User: Which surface of the peroxide operon regulator from Methanosarcinaceae does this minibinder cover?

Target: MIKRNTVQKMKIMEYLMNTKSHPTAEAVYAVVSKDIPTISLSTVYRNLNTMAEDGEILKFEVGNEAHFDADISFHHHVYCKICKGVFDLHDREIADYIKNNAKIPNFKIESTNLIFVGKCCDCIPQEEVVQNTQAAPDAAPEIYGGLN

Starting binder: QLSYSDFSPDEKREILRLYAERFLRFLQDDDDDDEDDEEYREEAREIFRRMLENNFDKLIRFLIRMEAIRAARRQ

In silico complex, binder last:
């Protein structure tokens, strides 16, 4: 019925729904442990992984860490290598193109996780901006930013 | 579009009544040995109310999706 573990999962879910930061397990722990001082990092990590396995939240890997998102709708992300920020990609055209055109013979796609990796404009050093004469990487769209 | 604040007080009460039990069922483990604790039940109700007020659209879409997923698994 209603147990301590149920309340712990609800507090984790509440935080995930409130934030747009796509937190790691350690970031979730830092917030939730203020409300539940006795909770351990291992308990937070176990709950996040179980919730992801059950389809209750999204889990994805970027920057050698797992990140979590309460928005389980089909959407994609942008990752800045400098600030380590993870942002939602708001371009419906990219998502719709992948959904409509990802046709792999003799293969059933069960999930897709597209992450654009780069550097946001606020994180590019002034010297690197001046010296960057190369074309943008193939995956970098003109609408880079992911701010929201 | 979907915001909890857009509903009348009567509608808010009905939404809370209908969806609190559904949400708790998705998060509960099926374990016959555990005791129900009224303190935890009250705390869970308070958390759910905050989620309705702060994240109504996400919460309702989550509940709809989870019911669909569980229905598909029972087929």

Advisor: It covers the target's N-terminal tail, the helix carrying V7, M10, K11, E14 and M17, and loops around E56 and I72. Every structure and binding verdict here is computed, not measured. Each trial edits the parent sequence, meaning the best binder so far.

User: Where does D34N stand relative to the parent sequence?

Advisor: Level, by prediction. Neither aspartate nor asparagine at this binder loop position makes steady target contact, so removing the charge seems immaterial.

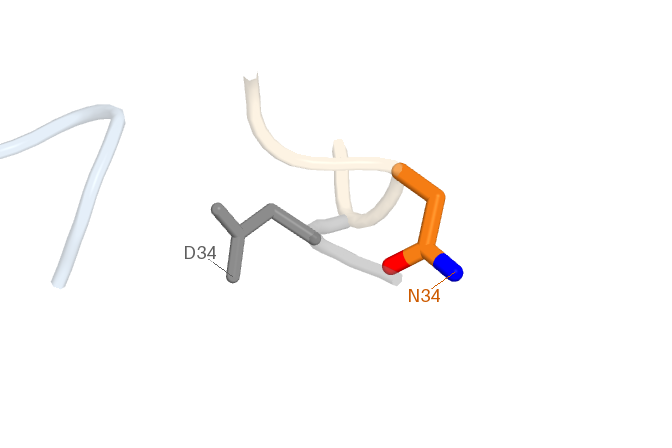
D34N is shown with the old binder laid onto the new pose, old side chain gray and new orange; target residues, blue elsewhere, are too distant to draw. Throughout, dashed lines are the polar contacts of just the one model drawn; the text follows the consensus of the predictions, so the two can differ.

User: Give me a call on F26I: keep, cut or indifferent?

Advisor: Keep; predicted binding improves, and this becomes the parent sequence. Both side chains in binder helix 1 only graze target E56, but binder D29 gains a hydrogen bond to target N5. The benefit may be indirect, with the smaller residue letting the nearby loop settle differently.

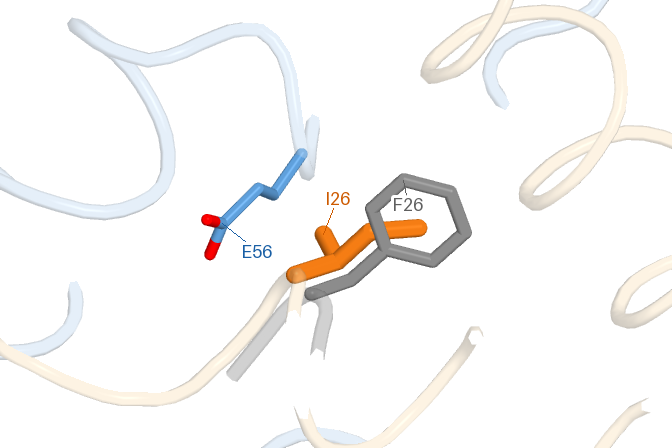
F26I is shown with target E56.

User: If we swap in Y40H, does the binder hold on differently?

Advisor: Not really, in the model. Tyrosine in binder helix 2 lies against target I2, K3, R4 and V7. Histidine gives up I2 but keeps the rest, so a smaller ring apparently suffices. The parent sequence stays.

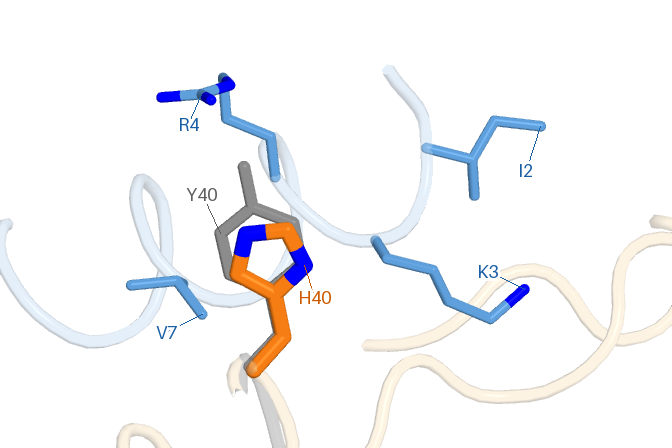
Y40H is shown with target I2, K3, R4 and V7.

User: I need a binder at least as good as the parent sequence. Does M66Q clear that bar?

Advisor: Yes, it is predicted to match it, though a tie is not carried forward. Glutamine in binder helix 3 rests on target E56 as methionine does, adding a hydrogen bond to target G55's backbone. This spot seems to accept polarity without rewarding it.

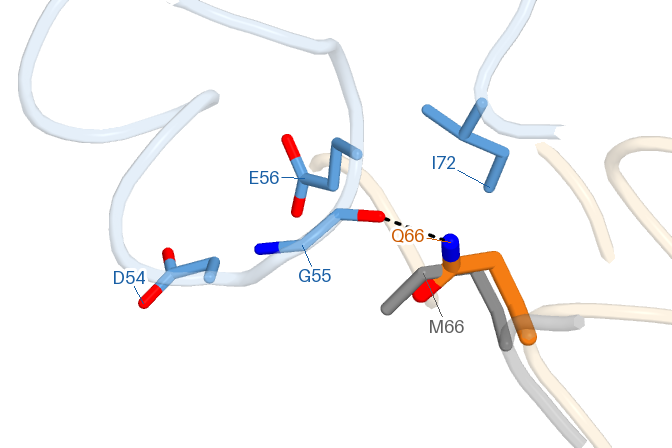
M66Q is shown with target D54, G55, E56 and I72.

User: How does R61G compare?

Advisor: It is computed to be level. Neither residue at this helix 3 position steadily touches the target, and the contacts gained and lost elsewhere bring no net change.

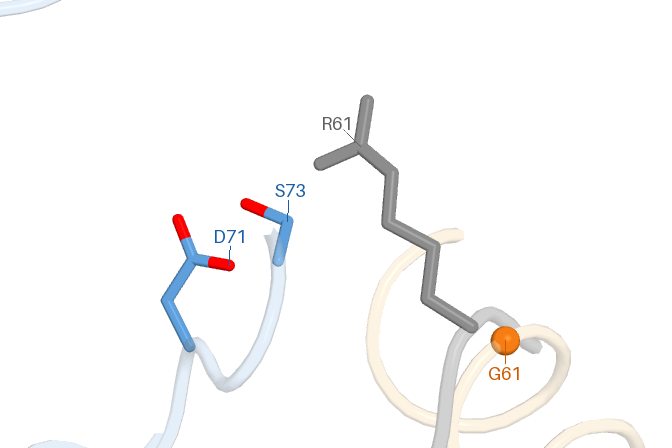
R61G is shown with target D71 and S73.

User: Keep or cut R73E?

Advisor: Indifferent; predicted binding is flat. Arginine near the end of binder helix 3 only brushes target D54, and glutamate makes no steady contact, probably leaving too little interaction for charge reversal to matter.

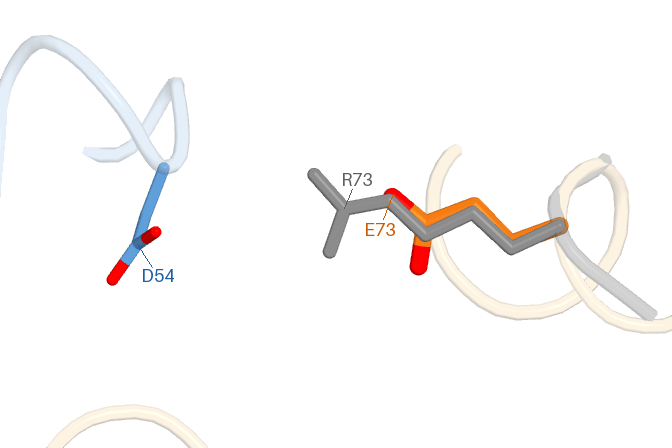
R73E is shown with target D54.

User: Does E43W change the binder's hold?

Advisor: Yes, the predicted hold is far weaker. Glutamate in binder helix 2 packs against target V7 and forms a salt bridge with target K11. With tryptophan, the model finds no reliable placement for the binder. Lost charge pairing, added bulk or both could be responsible.

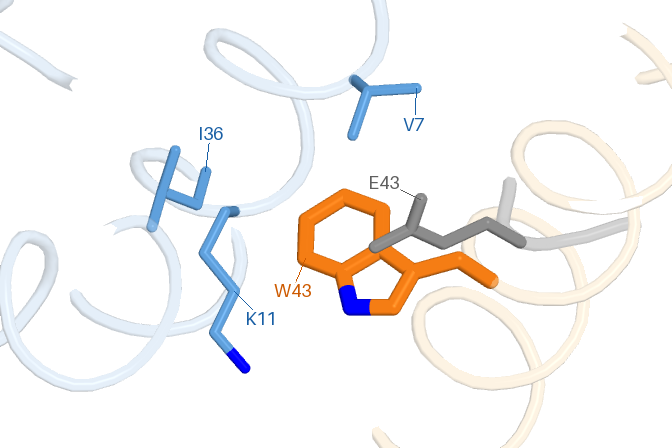
E43W is shown with target V7, K11 and I36.

User: Does D34N clear the bar on the F26I background?

Advisor: It matches the parent sequence in the prediction. Here the loop aspartate leans on target K3, whereas asparagine just skims target M1. Binder D29's hydrogen bond to target N5 also disappears, so that bond alone may not explain the F26I gain.

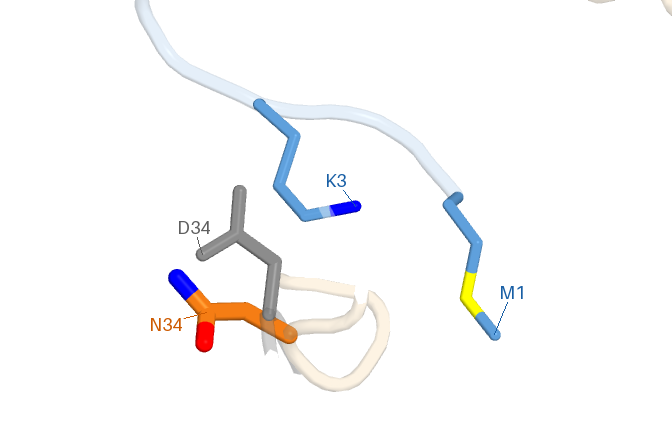
D34N is shown with target M1 and K3.

User: Where does L59F stand?

Advisor: Behind, by prediction. Phenylalanine in binder helix 3 packs against target M17, which leucine hardly reaches. However, binder L27, D29 and D34 lose contacts with target K9, N5 and K3, respectively. The larger ring may shift the binder at that end's expense.

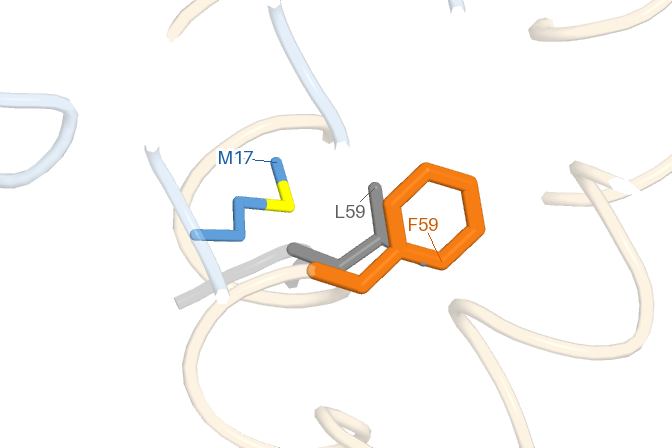
L59F is shown with target M17.

User: What is your call on F48Y?

Advisor: Cut; modelled binding worsens. Either ring in binder helix 2 makes only glancing contact with target M10. Binder M51 gains packing there while binder D34 leaves target K3, which doesn't clearly explain the decline. The added hydroxyl might disturb the binder's own packing.

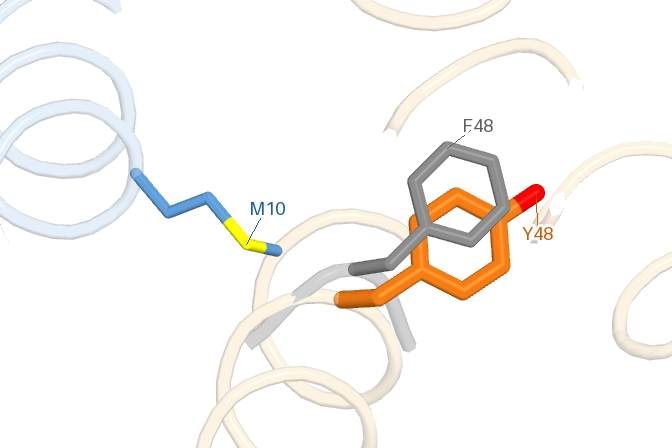
F48Y is shown with target M10.

User: Does the binder hold differently with L27P?

Advisor: Yes, it is expected to lose hold. Leucine in binder helix 1 packs against target K9 and M10, with a backbone hydrogen bond to K9. Proline merely grazes target I2, and binder F23 also leaves M10. Lacking a backbone NH, proline plausibly distorts this helix end.

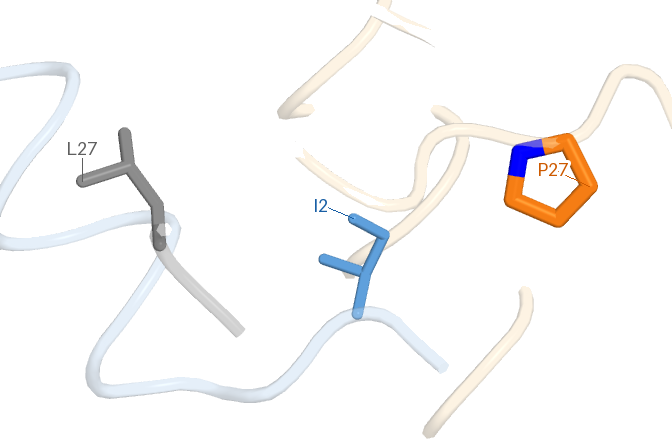
L27P is shown with target I2, the old binder laid onto the new pose.

User: Is L24A at least as good as the parent sequence?

Advisor: Yes, it is predicted to surpass it, and becomes the new parent sequence. Leucine in binder helix 1 packs against target I2 and M10; alanine only brushes these and T6. Meanwhile, binder L27 reaches target E56, binder Q28 hydrogen-bonds to target T6, and binder D34 to target N5's backbone. Trimming the side chain may let its neighbors seat better.

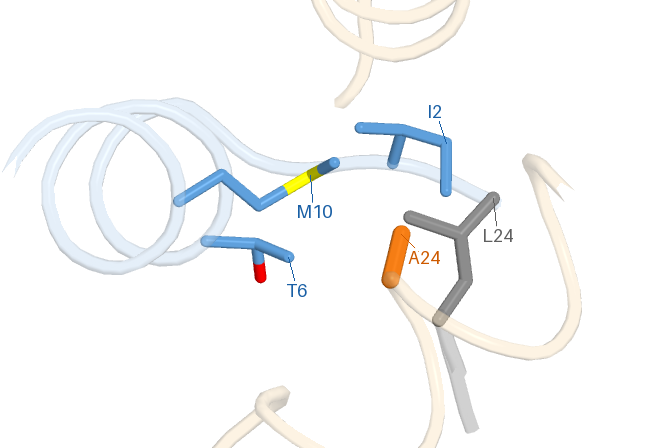
L24A is shown with target I2, T6 and M10.

User: Where does Y40E fall?

Advisor: Behind, in the model. Tyrosine's packing against target I2, K3, R4 and V7 dwindles to faint contact with the last three, and the hydrogen bonds gained with L24A vanish. Given histidine's earlier tie, a ring seems more useful here than a negative charge, despite the basic neighbors.

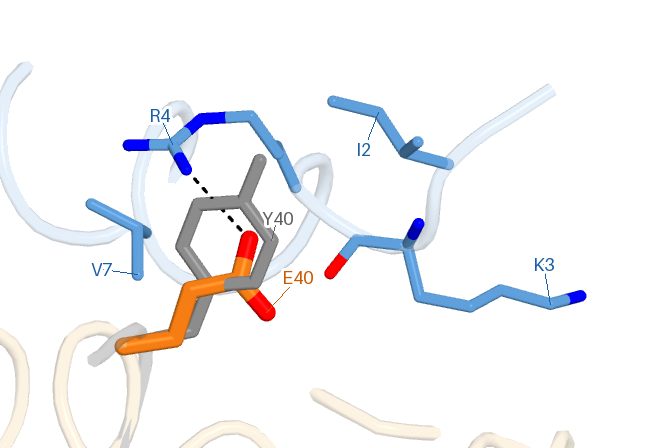
Y40E is shown with target I2, K3, R4 and V7.

User: Keep or cut N55H?

Advisor: Indifferent; computed binding is flat. This binder loop asparagine packs against target M17 and hydrogen-bonds to target N18. Histidine preserves both, adding N18 packing and a hydrogen bond to M17's backbone, without evident benefit.

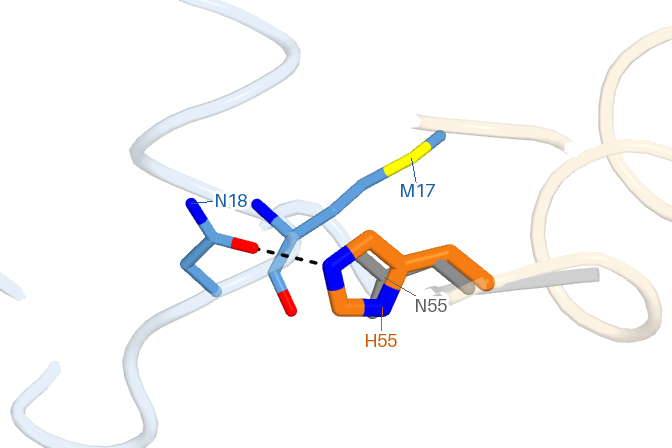
N55H is shown with target M17 and N18.

User: Does swapping in D10G alter the hold?

Advisor: Not really, by prediction. This helix 1 position has no steady target contact with either residue, which probably explains the tolerance.

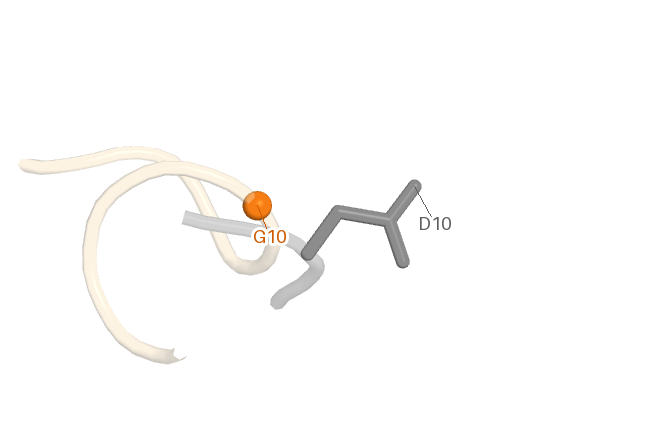
D10G is shown with no target residue near enough to draw.

User: Does N55Y clear the bar?

Advisor: No, it is predicted to fall short. Tyrosine retains the M17 packing and N18 hydrogen bond on the target and also packs against N18. But binder Q28 loses its bond to target T6, and binder R50 its packing on target E14. Since histidine is tolerated, tyrosine's greater size may be the problem.

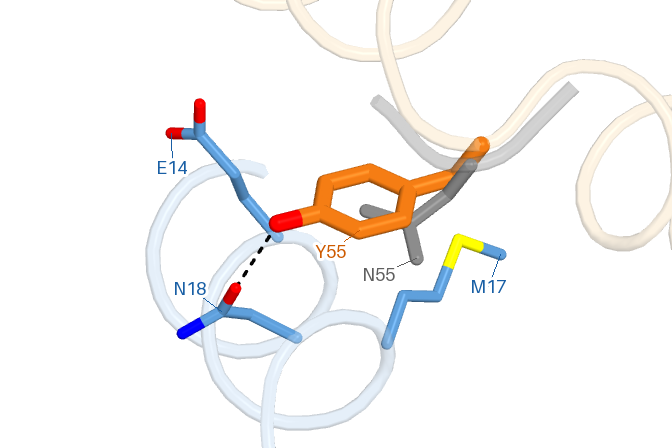
N55Y is shown with target E14, M17 and N18.

User: How does D29L compare with the parent sequence?

Advisor: Far behind, as modelled. The binder loop aspartate hydrogen-bonds to target N5 and forms a salt bridge with target K9, despite lying near the like-charged target D54. Leucine can do neither and instead rests on target T6, while binder L27 and Q28 also lose contacts. The carboxylate likely anchors this stretch.

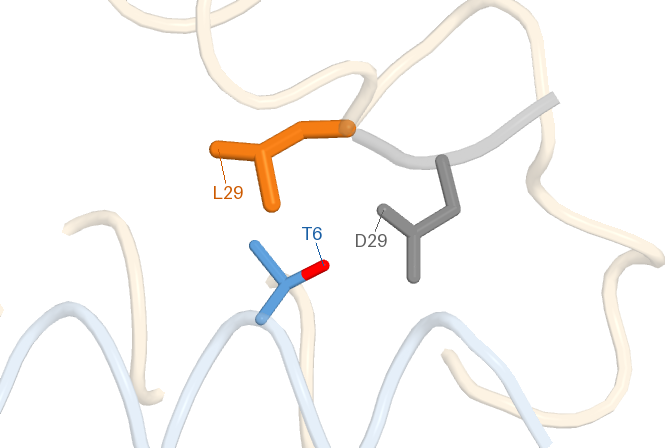
D29L is shown with target T6, the old binder laid onto the new pose.

User: And your call on F62W?

Advisor: Indifferent; predicted binding is flat. Phenylalanine in binder helix 3 covers target M13 and E56. Tryptophan also reaches target M17 and I72 and hydrogen-bonds to E56's backbone. Binder Q28 loses its bond to target T6, possibly offsetting those gains.

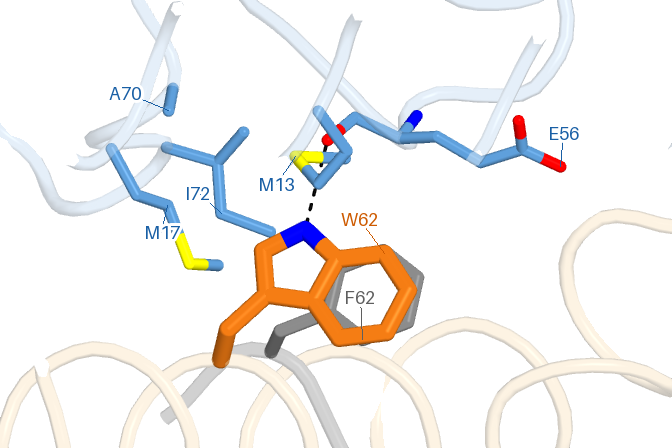
F62W is shown with target M13, M17, E56, A70 and I72.

User: With A44L, does the binder hold any differently?

Advisor: Yes, it loses hold in the prediction. Alanine in binder helix 2 sits against target M10. Leucine adds target V7, but binder Q28 and D34 lose their hydrogen bonds to target T6 and N5. The extra bulk may wedge the surfaces apart.

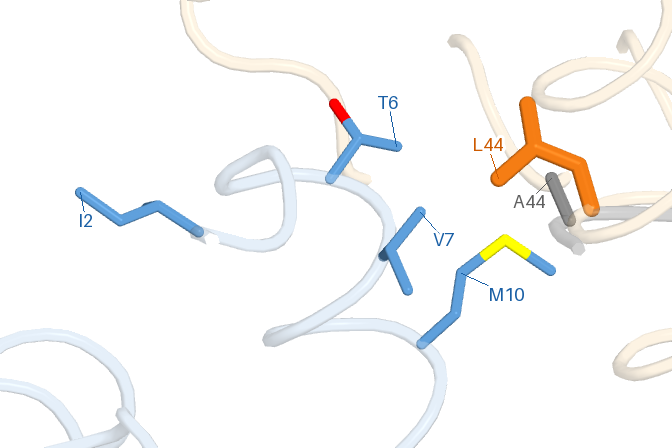
A44L is shown with target I2, T6, V7 and M10.

User: Which design is best overall?

Advisor: L24A/F26I, predicted to bind far better than the start, with a confidently modelled interface.

Final binder: QLSYSDFSPDEKREILRLYAERFARILQDDDDDDEDDEEYREEAREIFRRMLENNFDKLIRFLIRMEAIRAARRQ

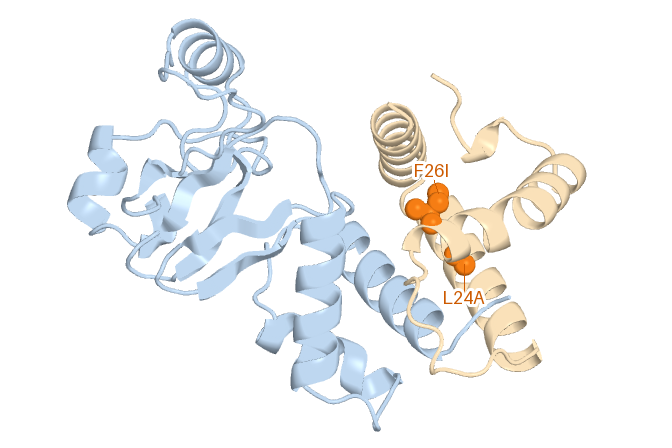
The final complex is shown with the target pale blue, the binder pale orange and the L24A/F26I side chains as orange spheres.

User: What does this target want from a binder?

Advisor: The predictions favor hydrophobic cover over target M10, supplied by binder F23, L27, A44 and I47, with acidic partners for the flanking lysines: binder D29 for target K9 and binder E43 for target K11. Binder R50 pairs with target E14, though no trial tests it.

They also favor a ring at binder position 40 against the target's N-terminal segment, asparagine or histidine at binder 55 beside target N18, and an aromatic at binder 62 over target M13. Alanine at binder 24 and isoleucine at 26 do better than the larger originals.

On the binder, they disfavor proline at 27, glutamate at 40, replacing the acids at 29 and 43 with hydrophobic residues, and the larger side chains tried at 44, 48 and 59, as well as tyrosine at 55. Extra contact at one position does not by itself improve predicted binding, and it often comes with losses around the target's N-terminal end.